# Fitting a minibinder to a bacterial carbonic anhydrase

Our target is a bacterial carbonic anhydrase, an enzyme that interconverts carbon dioxide and bicarbonate. The site spans a short helix and several strands, with hydrophobic side chains bordered by charged ones.

The target sequence: MILSCIDSRAPAEIILDTRIGDTFNARIAGNIANEDLIGSLEFACAAAGAKVILVMGHTACGAIKGAIDQVELGHLTGLLAKIKPAVDETQYSGDRSSKNDEFVDAVARTNVRRAIDAIRNGSSVLAPMEKDGKLKIVGAMYHLNGGAVEFLT

Our starting point, a helical minibinder of 93 residues: AIRAIYAGVPRKDRRTLNRLLLLAILAGIGDPKKAAKFLKNGKNKKILIKAIKKLPNKKEKKKLLKVVKKTKITKKGVKQIAKAVSKFILSSQ

Predicted complex (target, then binder):
């Protein structure tokens, strides 16, 4: 099961060389884990037999930039508010603006880790499965330049 | 270190390497079937061989290359490769 961003440059099925039927996929701006995304993960893993959850962020993410800039736009405001803690939590001594891709990508890494924490804390179904070794949850960053998937710890 | 596994892999083949790394994680938790099917394709084997050549342990590298180059890759062989590759990609962070 893959949770990734909606960015057209980061289609998980192409990045991971998958065919029809190979993976469950969910896409949301900024690859956050809300209640319905967690429900979709529970379906894929507990009901349909998926054994890996991959939370995949990407470099130069527009949703991360929007959270840094505190963009307000309809329901996007609430979505970006779920990313804001990753902005605040990211330790960075340089330019903290959305124009600095190094800072943007540092926030994106924090946001992936926070999404994994949201899955673990928000699911009484998935957390025991991971503890019992029936499920593995991994984070990754897709690099738009070069096409590498960097697995996170 | 993670960048090292992609060194020498052309951009066109990195999609396949990304898939192989994900399948290694799945095989590492006891489900090697998808990895075994994927490695029946000779192109995919070649990309895996390039990745194994980047592993730091010379003895383990030689052992894994022998397994991958066999005509049939067994489920046990896939688990062995997956364990080594997963350990490398997850331990270098």
């Amino acid at each position: 099961m893959i949770l990734s961003c909606i960015d057209s440059r980061a289609p998980a099925e192409i990045i991971l060389d998958t065919r029809i039927g190979d993976t469950f996929n969910a896409r949301i701006a900024g690859n956050i884990a809300n209640e319905d995304l967690i429900g979709s993960l529970e379906f894929a893993c507990a009901a349909a037999g998926a054994k890996v959850i991959l939370v995949m962020g990407h470099t130069a993410c527009g949703a991360i930039k929007g959270a840094i800039d505190q963009v307000e736009l309809g329901h996007l405001t609430g979505l970006l508010a779920k990313i804001k803690p990753a902005v605040d939590e990211t330790q960075y001594s340089g330019d903290r603006s959305s124009k600095n891709d190094e800072f943007v990508d540092a926030v994106a890494r924090t946001n992936v880790r926070r999404a994994i924490d949201a899955i673990r804390n928000g699911s009484s179904v998935l957390a025991p499965m991971e503890k019992d070794g029936k499920l593995k949850i991994v984070g990754a960053m897709y690099h738009l330049n070069g096409g590498a998937v960097e697995f996170l710890t | 270190a993670i960048r090292a596994i992609y060194a020498g892999v052309p951009r066109k083949d990195r999609r396949t390497l990304n898939r192989l790394l994900l399948l290694a994680i799945l095989a590492g938790i006891g489900d090697p079937k998808k990895a075994a099917k994927f490695l029946k394709n000779g192109k995919n084997k070649k990309i895996l061989i390039k990745a194994i050549k980047k592993l730091p342990n010379k003895k383990e590298k030689k052992k894994l290359l022998k397994v991958v180059k066999k005509t049939k890759i067994t489920k046990k062989g896939v688990k062995q490769i997956a364990k080594a590759v997963s350990k490398f990609i997850l331990s270098s962070q």

Every structure and binding effect here comes from a computer model, with nothing measured. Each candidate is made from the best design so far, which we call the working design, and compared with it.

## 1. L26E+F38D

We begin with binder L26, which rests against target V52, and binder F38, which grazes target D17. The variant's predicted affinity is higher, so both edits stay. E26 still meets V52, while D38 has no lasting contact. Negative charge may suit the neighborhood of target K51, but we cannot separate the edits.

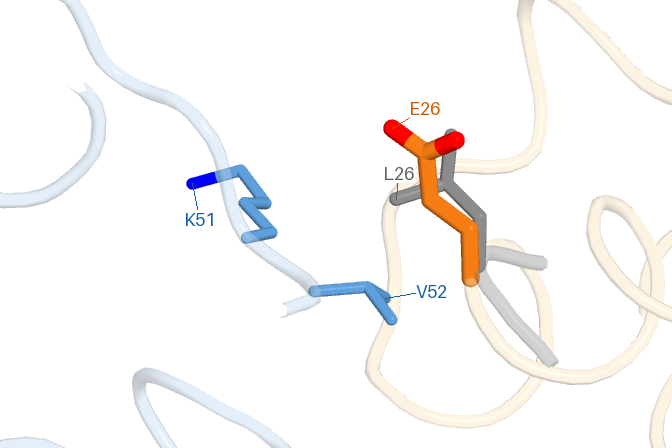
L26E beside target K51 and V52, with the old side chain gray, the new one orange and target residues blue. Each close-up shows one of several predicted models, with close polar atoms joined by dashes; only those that persist from model to model count as bonds in the text.

## 2. L21A+L90M

Binder L21, in helix 2, lies against target F151, and binder L90 brushes target K136, V138 and T153. Modelled binding strength seems far lower than for the working design. No reliable pose emerges, though alanine is plausibly too small to cover F151.

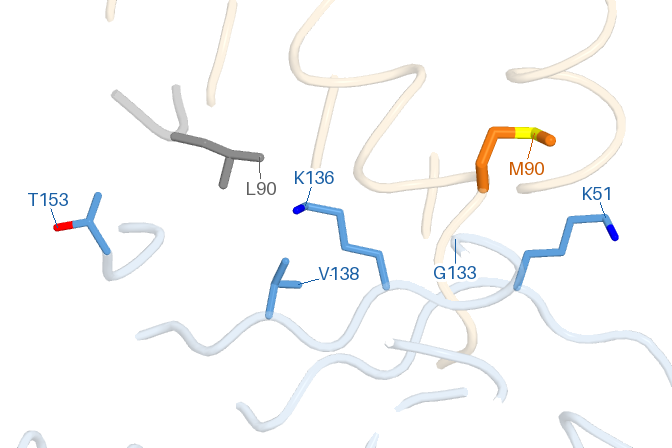
L90M laid onto the earlier pose, near target K136, V138 and T153.

## 3. K34Y+L90M

The same edit at loosely touching L90 now accompanies one at binder K34, which hydrogen-bonds to the backbone of target D22. Think of this pair as a predicted downgrade. M90 settles against target V138, but Y34 loses the bond and binder D31 stops packing against target K51. Those losses probably outweigh the gain.

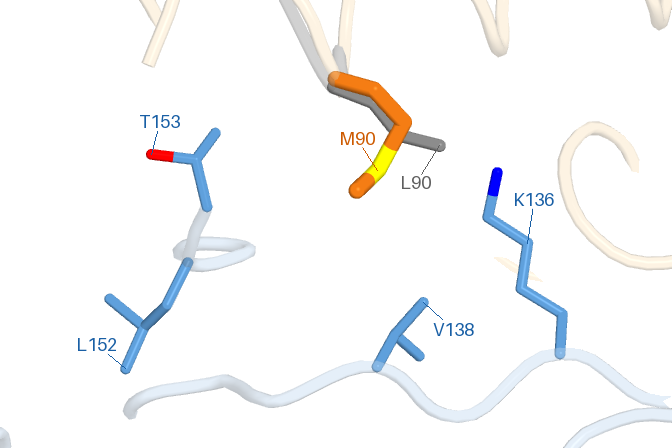
L90M near target K136, V138, L152 and T153.

## 4. I2N+R3M

In helix 1, binder I2 touches target E150, while binder R3 bonds to target H143 and sits near the like charge of target R109. The computed verdict is beneficial, and we keep both edits. N2 hydrogen-bonds to the backbone of target F151, and M3 takes over the contact with E150. The new bond, relief of repulsion, or both could be responsible.

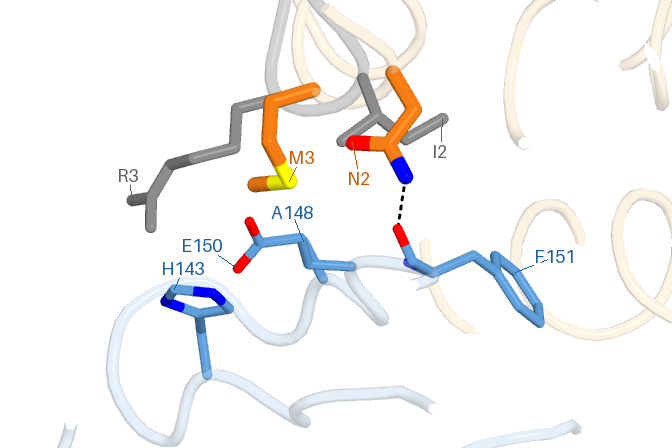
I2N+R3M with target H143, A148, E150 and F151.

## 5. R11E+N18L

Binder R11 leans on target G146. Binder N18 hydrogen-bonds to the backbone of target I15, G147 and V149. In the model, these edits strongly disfavor binding, and the binder cannot be placed with confidence. Leucine cannot make the bonds of an amide, a likely cause, although the charge reversal may contribute.

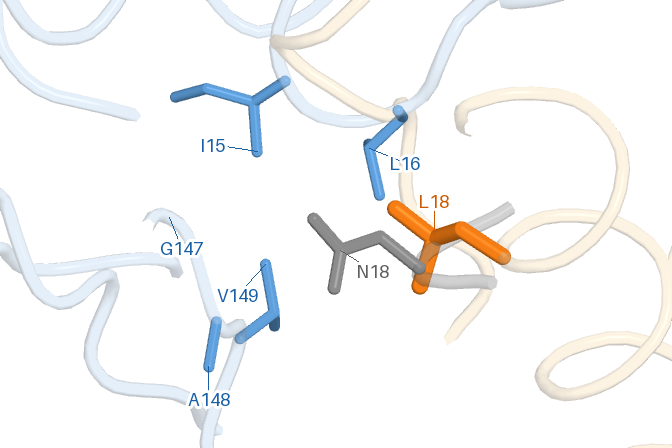
N18L laid onto the earlier pose, among target I15, G147 and V149.

## 6. M3L+N18D+S91N

Backbone-bonding N18 changes again, along with binder M3, on target E150, and binder S91, which skims target T153. This candidate is predicted to be a much weaker binder, with no trustworthy pose. Aspartate has asparagine's shape but cannot donate hydrogen bonds to backbone carbonyls, which may be the trouble.

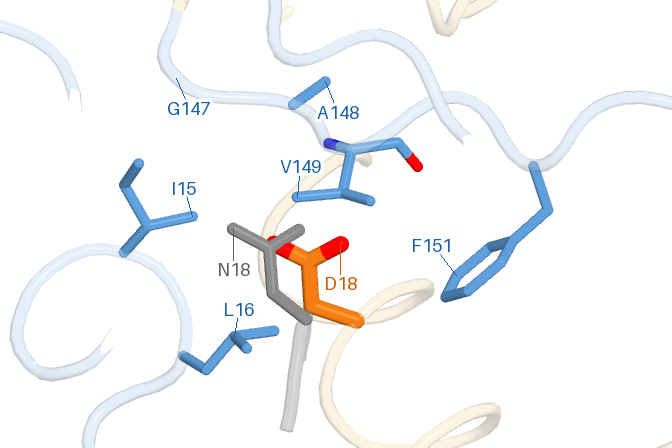
N18D laid onto the earlier pose, near target I15, G147 and V149.

## 7. R14Q+G28L

Binder R14 hydrogen-bonds to the backbone of target G146, while binder G28 has no regular partner. Computed affinity is far below the working design's, and the pose is uncertain. Glutamine may fall short of G146, or leucine may crowd the binder's own fold.

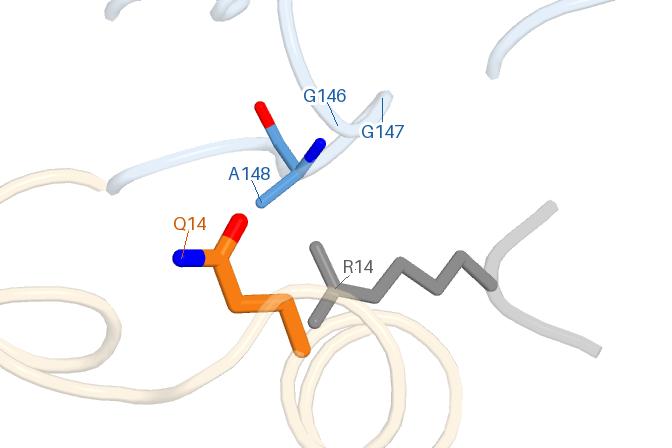
R14Q laid onto the earlier pose, beside target G146, G147 and A148.

## 8. L22F+I29E+G42K

Binder L22 sits among target L16, L54 and F151, binder I29 meets target K51 and K136, and binder G42 is off the interface. Predicted binding strength is higher, so all three edits carry forward. F22 contacts target L16, T23 and L54, E29 lies against target V52 and K136, and K42 stays unengaged. Perhaps the ring fills this hydrophobic patch better while glutamate complements the lysine.

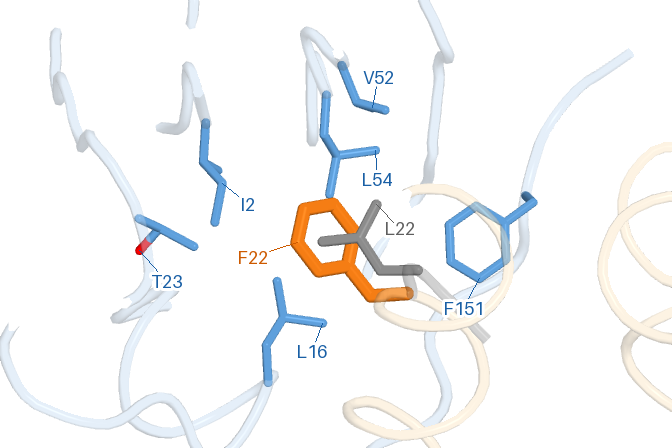
L22F among target I2, L16, T23, V52, L54 and F151.

## 9. A35F+A84K

Neither A35, in binder helix 3, nor A84, in helix 6, holds a contact with the target. Think of these edits as a modelled upgrade, which we adopt. The new side chains make no lasting contact either, though binder F22 now reaches target I2. Any effect is presumably indirect.

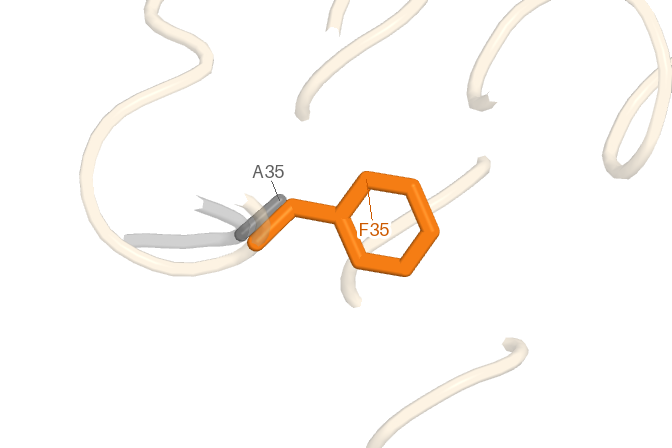
A35F, with no target residue close enough to draw.

## 10. F22Y+I89Y

Binder F22 nestles among target I2, L16, T23 and L54, and binder I89 touches target F151. The model's verdict is detrimental. Y89 adds a bond to the backbone of target V149, but Y22 loses I2 and T23, and helix 1 sheds some packing. A hydroxyl may be unwelcome at position 22, or Y89 may disturb helix 1.

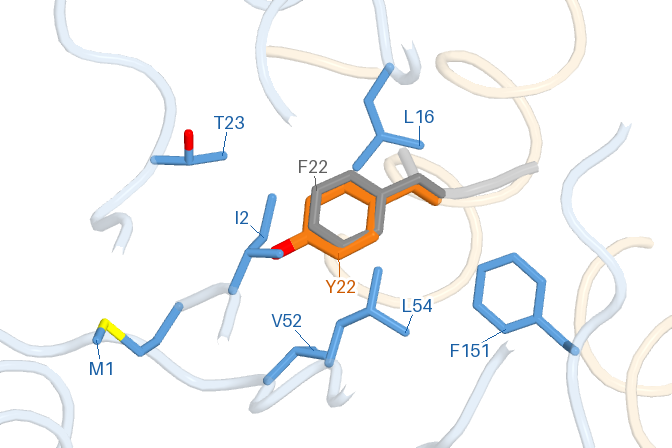
F22Y with target I2, L16, T23 and L54.

## 11. N18D+R19A+S92A

Alongside N18 and its backbone bonds, we have binder R19, touching target D17 near target R19, and binder S92, grazing target T153. Together these edits heavily disfavor predicted binding. There is no dependable pose to inspect, but losing the amide is again a suspect.

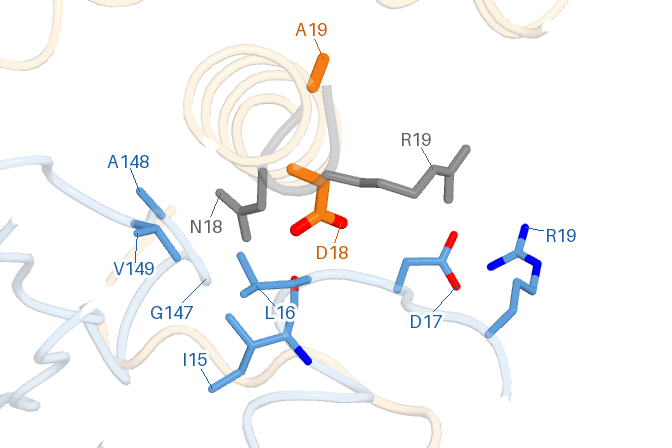
N18D+R19A laid onto the earlier pose, near target I15, D17, R19 and V149.

## 12. Y6I+S91G

Binder Y6 lies over target A148 and V149 and hydrogen-bonds to the latter's backbone. Binder S91 only skims target T153. This variant is expected to be a weaker binder. I6 retains just A148, while G91 remains marginal, so the missing tyrosine is the likelier cause.

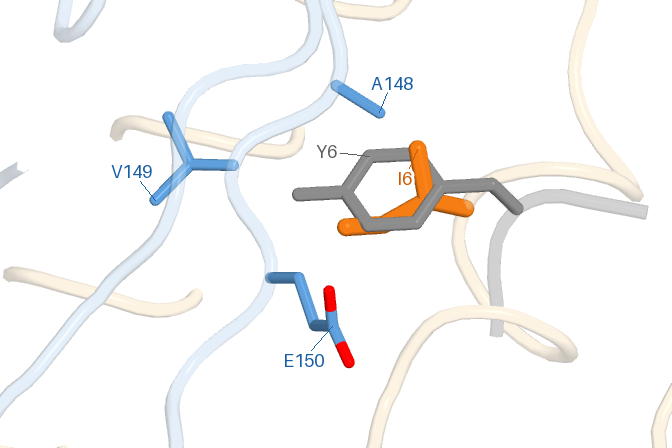
Y6I beside target A148, V149 and E150.

## 13. R11F+R15S+K34R

Binder R11 touches target G146, binder R15 covers target I14, and binder K34 bonds to the backbone of target D22. Seemingly, affinity is lower in the model. F11 and R34 preserve their contacts, but S15 hardly reaches I14, and binder F22 loses much of its packing. The short serine may loosen this side of the interface.

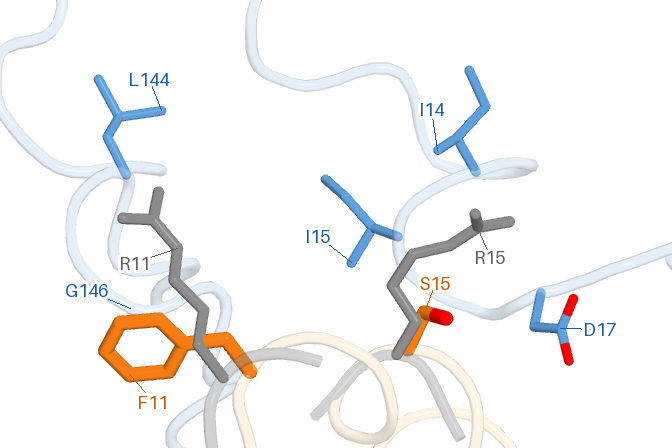
R11F+R15S with target I14, D17 and G146.

## 14. I5L

Binder I5, in helix 1, has no persistent contact with the target. Computed binding strength seems higher, and I5L joins the working design. L5 makes no steady contact either, but binder N2 now bonds to the backbone of both target V149 and F151. Leucine suits helices better than isoleucine and may help seat this one.

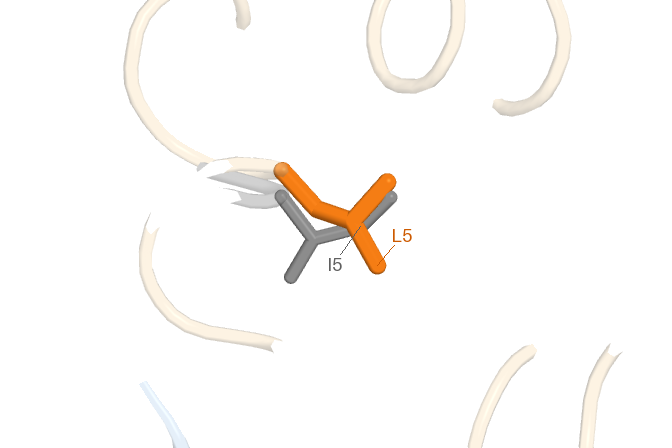
I5L, with no target residue near enough to show.

## 15. Y6I

Now binder Y6, resting on target A148 and bonded to the backbone of target V149, changes alone. Think of Y6I as a predicted downgrade. I6 keeps A148 but cannot make the bond, and binder R15 and N18 lose some packing. This isolates the tyrosine's value, which probably lies in its reach and hydroxyl.

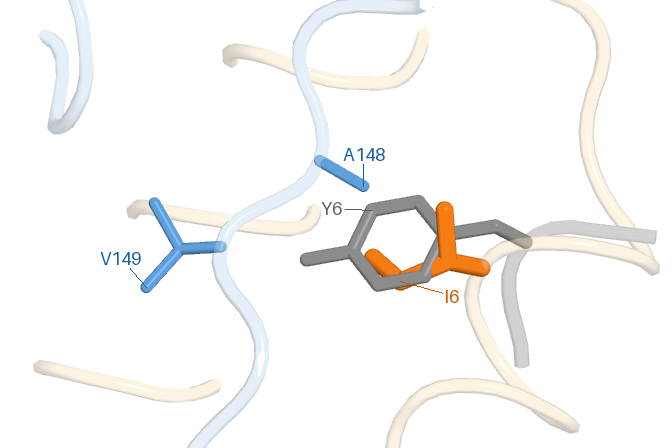
Y6I next to target A148 and V149.

## 16. N18I

Here the only edit is at binder N18, which bridges the backbone of target I15, G147 and V149. The computed verdict is severely detrimental. I18 fits against target I15, L16, A148 and V149, yet the hydrogen bonds are gone. Hydrophobic contact apparently cannot replace them, consistent with the earlier leucine and aspartate candidates.

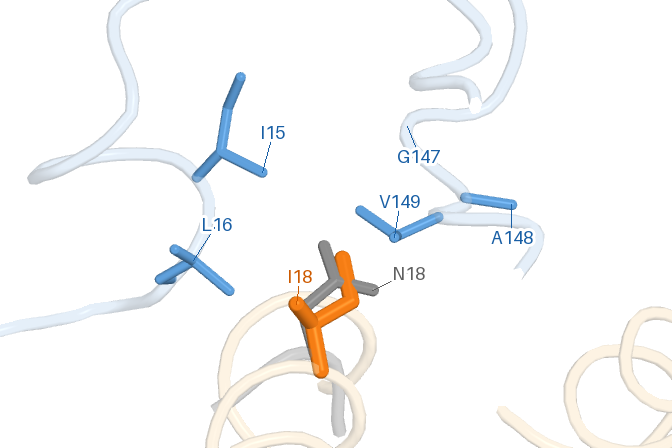
N18I among target I15, L16, G147, A148 and V149.

## 17. N2I+L21F

Binder N2 bonds to the backbone of target V149 and F151, and binder L21 presses against that same F151. This pair strongly disfavors modelled binding. Binder I2 touches target E150 and F151 without those bonds, F21 stays on F151, and binder E29 loses its salt bridge to target K136. Lost bonds and an oversized ring could both matter.

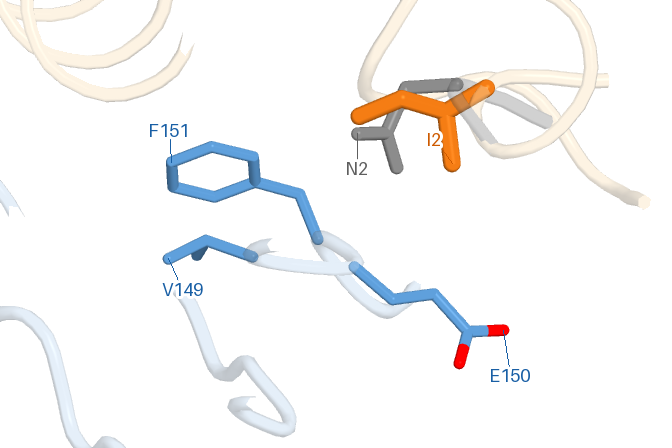
N2I beside target V149, E150 and F151.

## 18. N2M+M3F

Backbone-bonding N2 now changes with binder M3, which spans target H143, A148 and E150. The variant is predicted to be a weaker binder than the working design. F3 keeps the same partners, while M2 touches target E150 and F151 with no hydrogen bonds. That points toward the lost asparagine, without isolating it.

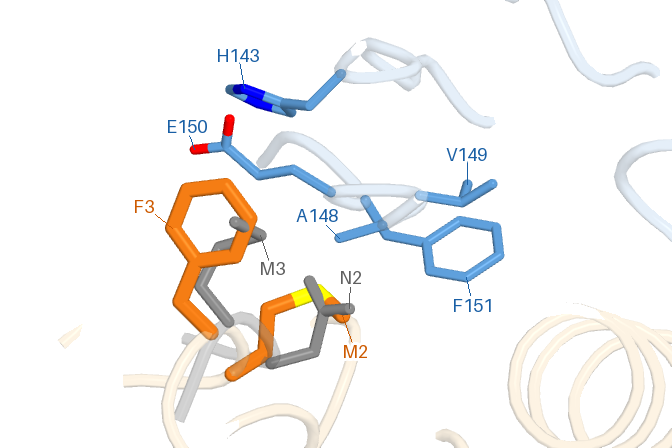
N2M+M3F with target H143, A148, E150 and F151.

## What this target wants

The best design is candidate 14, predicted to bind far better than the start. It carries I2N+R3M+I5L+L22F+L26E+I29E+A35F+F38D+G42K+A84K.

Its sequence: ANMALYAGVPRKDRRTLNRLLFLAIEAGEGDPKKFAKDLKNKKNKKILIKAIKKLPNKKEKKKLLKVVKKTKITKKGVKQIAKKVSKFILSSQ

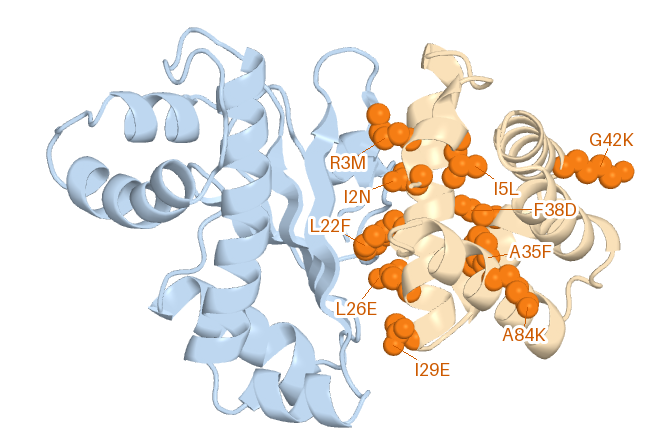
The final complex, with the target pale blue, the binder pale orange and side chains that differ from the start as orange spheres.

Above all, the predictions favor side chains that hydrogen-bond to the target's exposed backbone. Single edits support asparagine at binder position 18 and tyrosine at 6. Combined edits suggest a similar role for binder N2, R14 and K34, which reach target V149 and F151, G146, and D22 respectively.

They also favor well-fitted hydrophobic packing: binder L21 on target F151, binder F22 in the patch around target L16 and L54, and binder M3 across target H143 and A148. At the rim, they lean toward a long side chain at binder position 15 and glutamates at 26 and 29, near target K51 and K136. All of these preferences rest on combined edits. Positions outside the interface can matter too, as I5L shows.

The predictions argue against trading backbone hydrogen bonds for hydrophobic bulk, especially at position 18. More tentatively, they discourage aspartate there, shrinking or enlarging binder L21, adding a hydroxyl to binder F22, and placing positive charge beside target R109.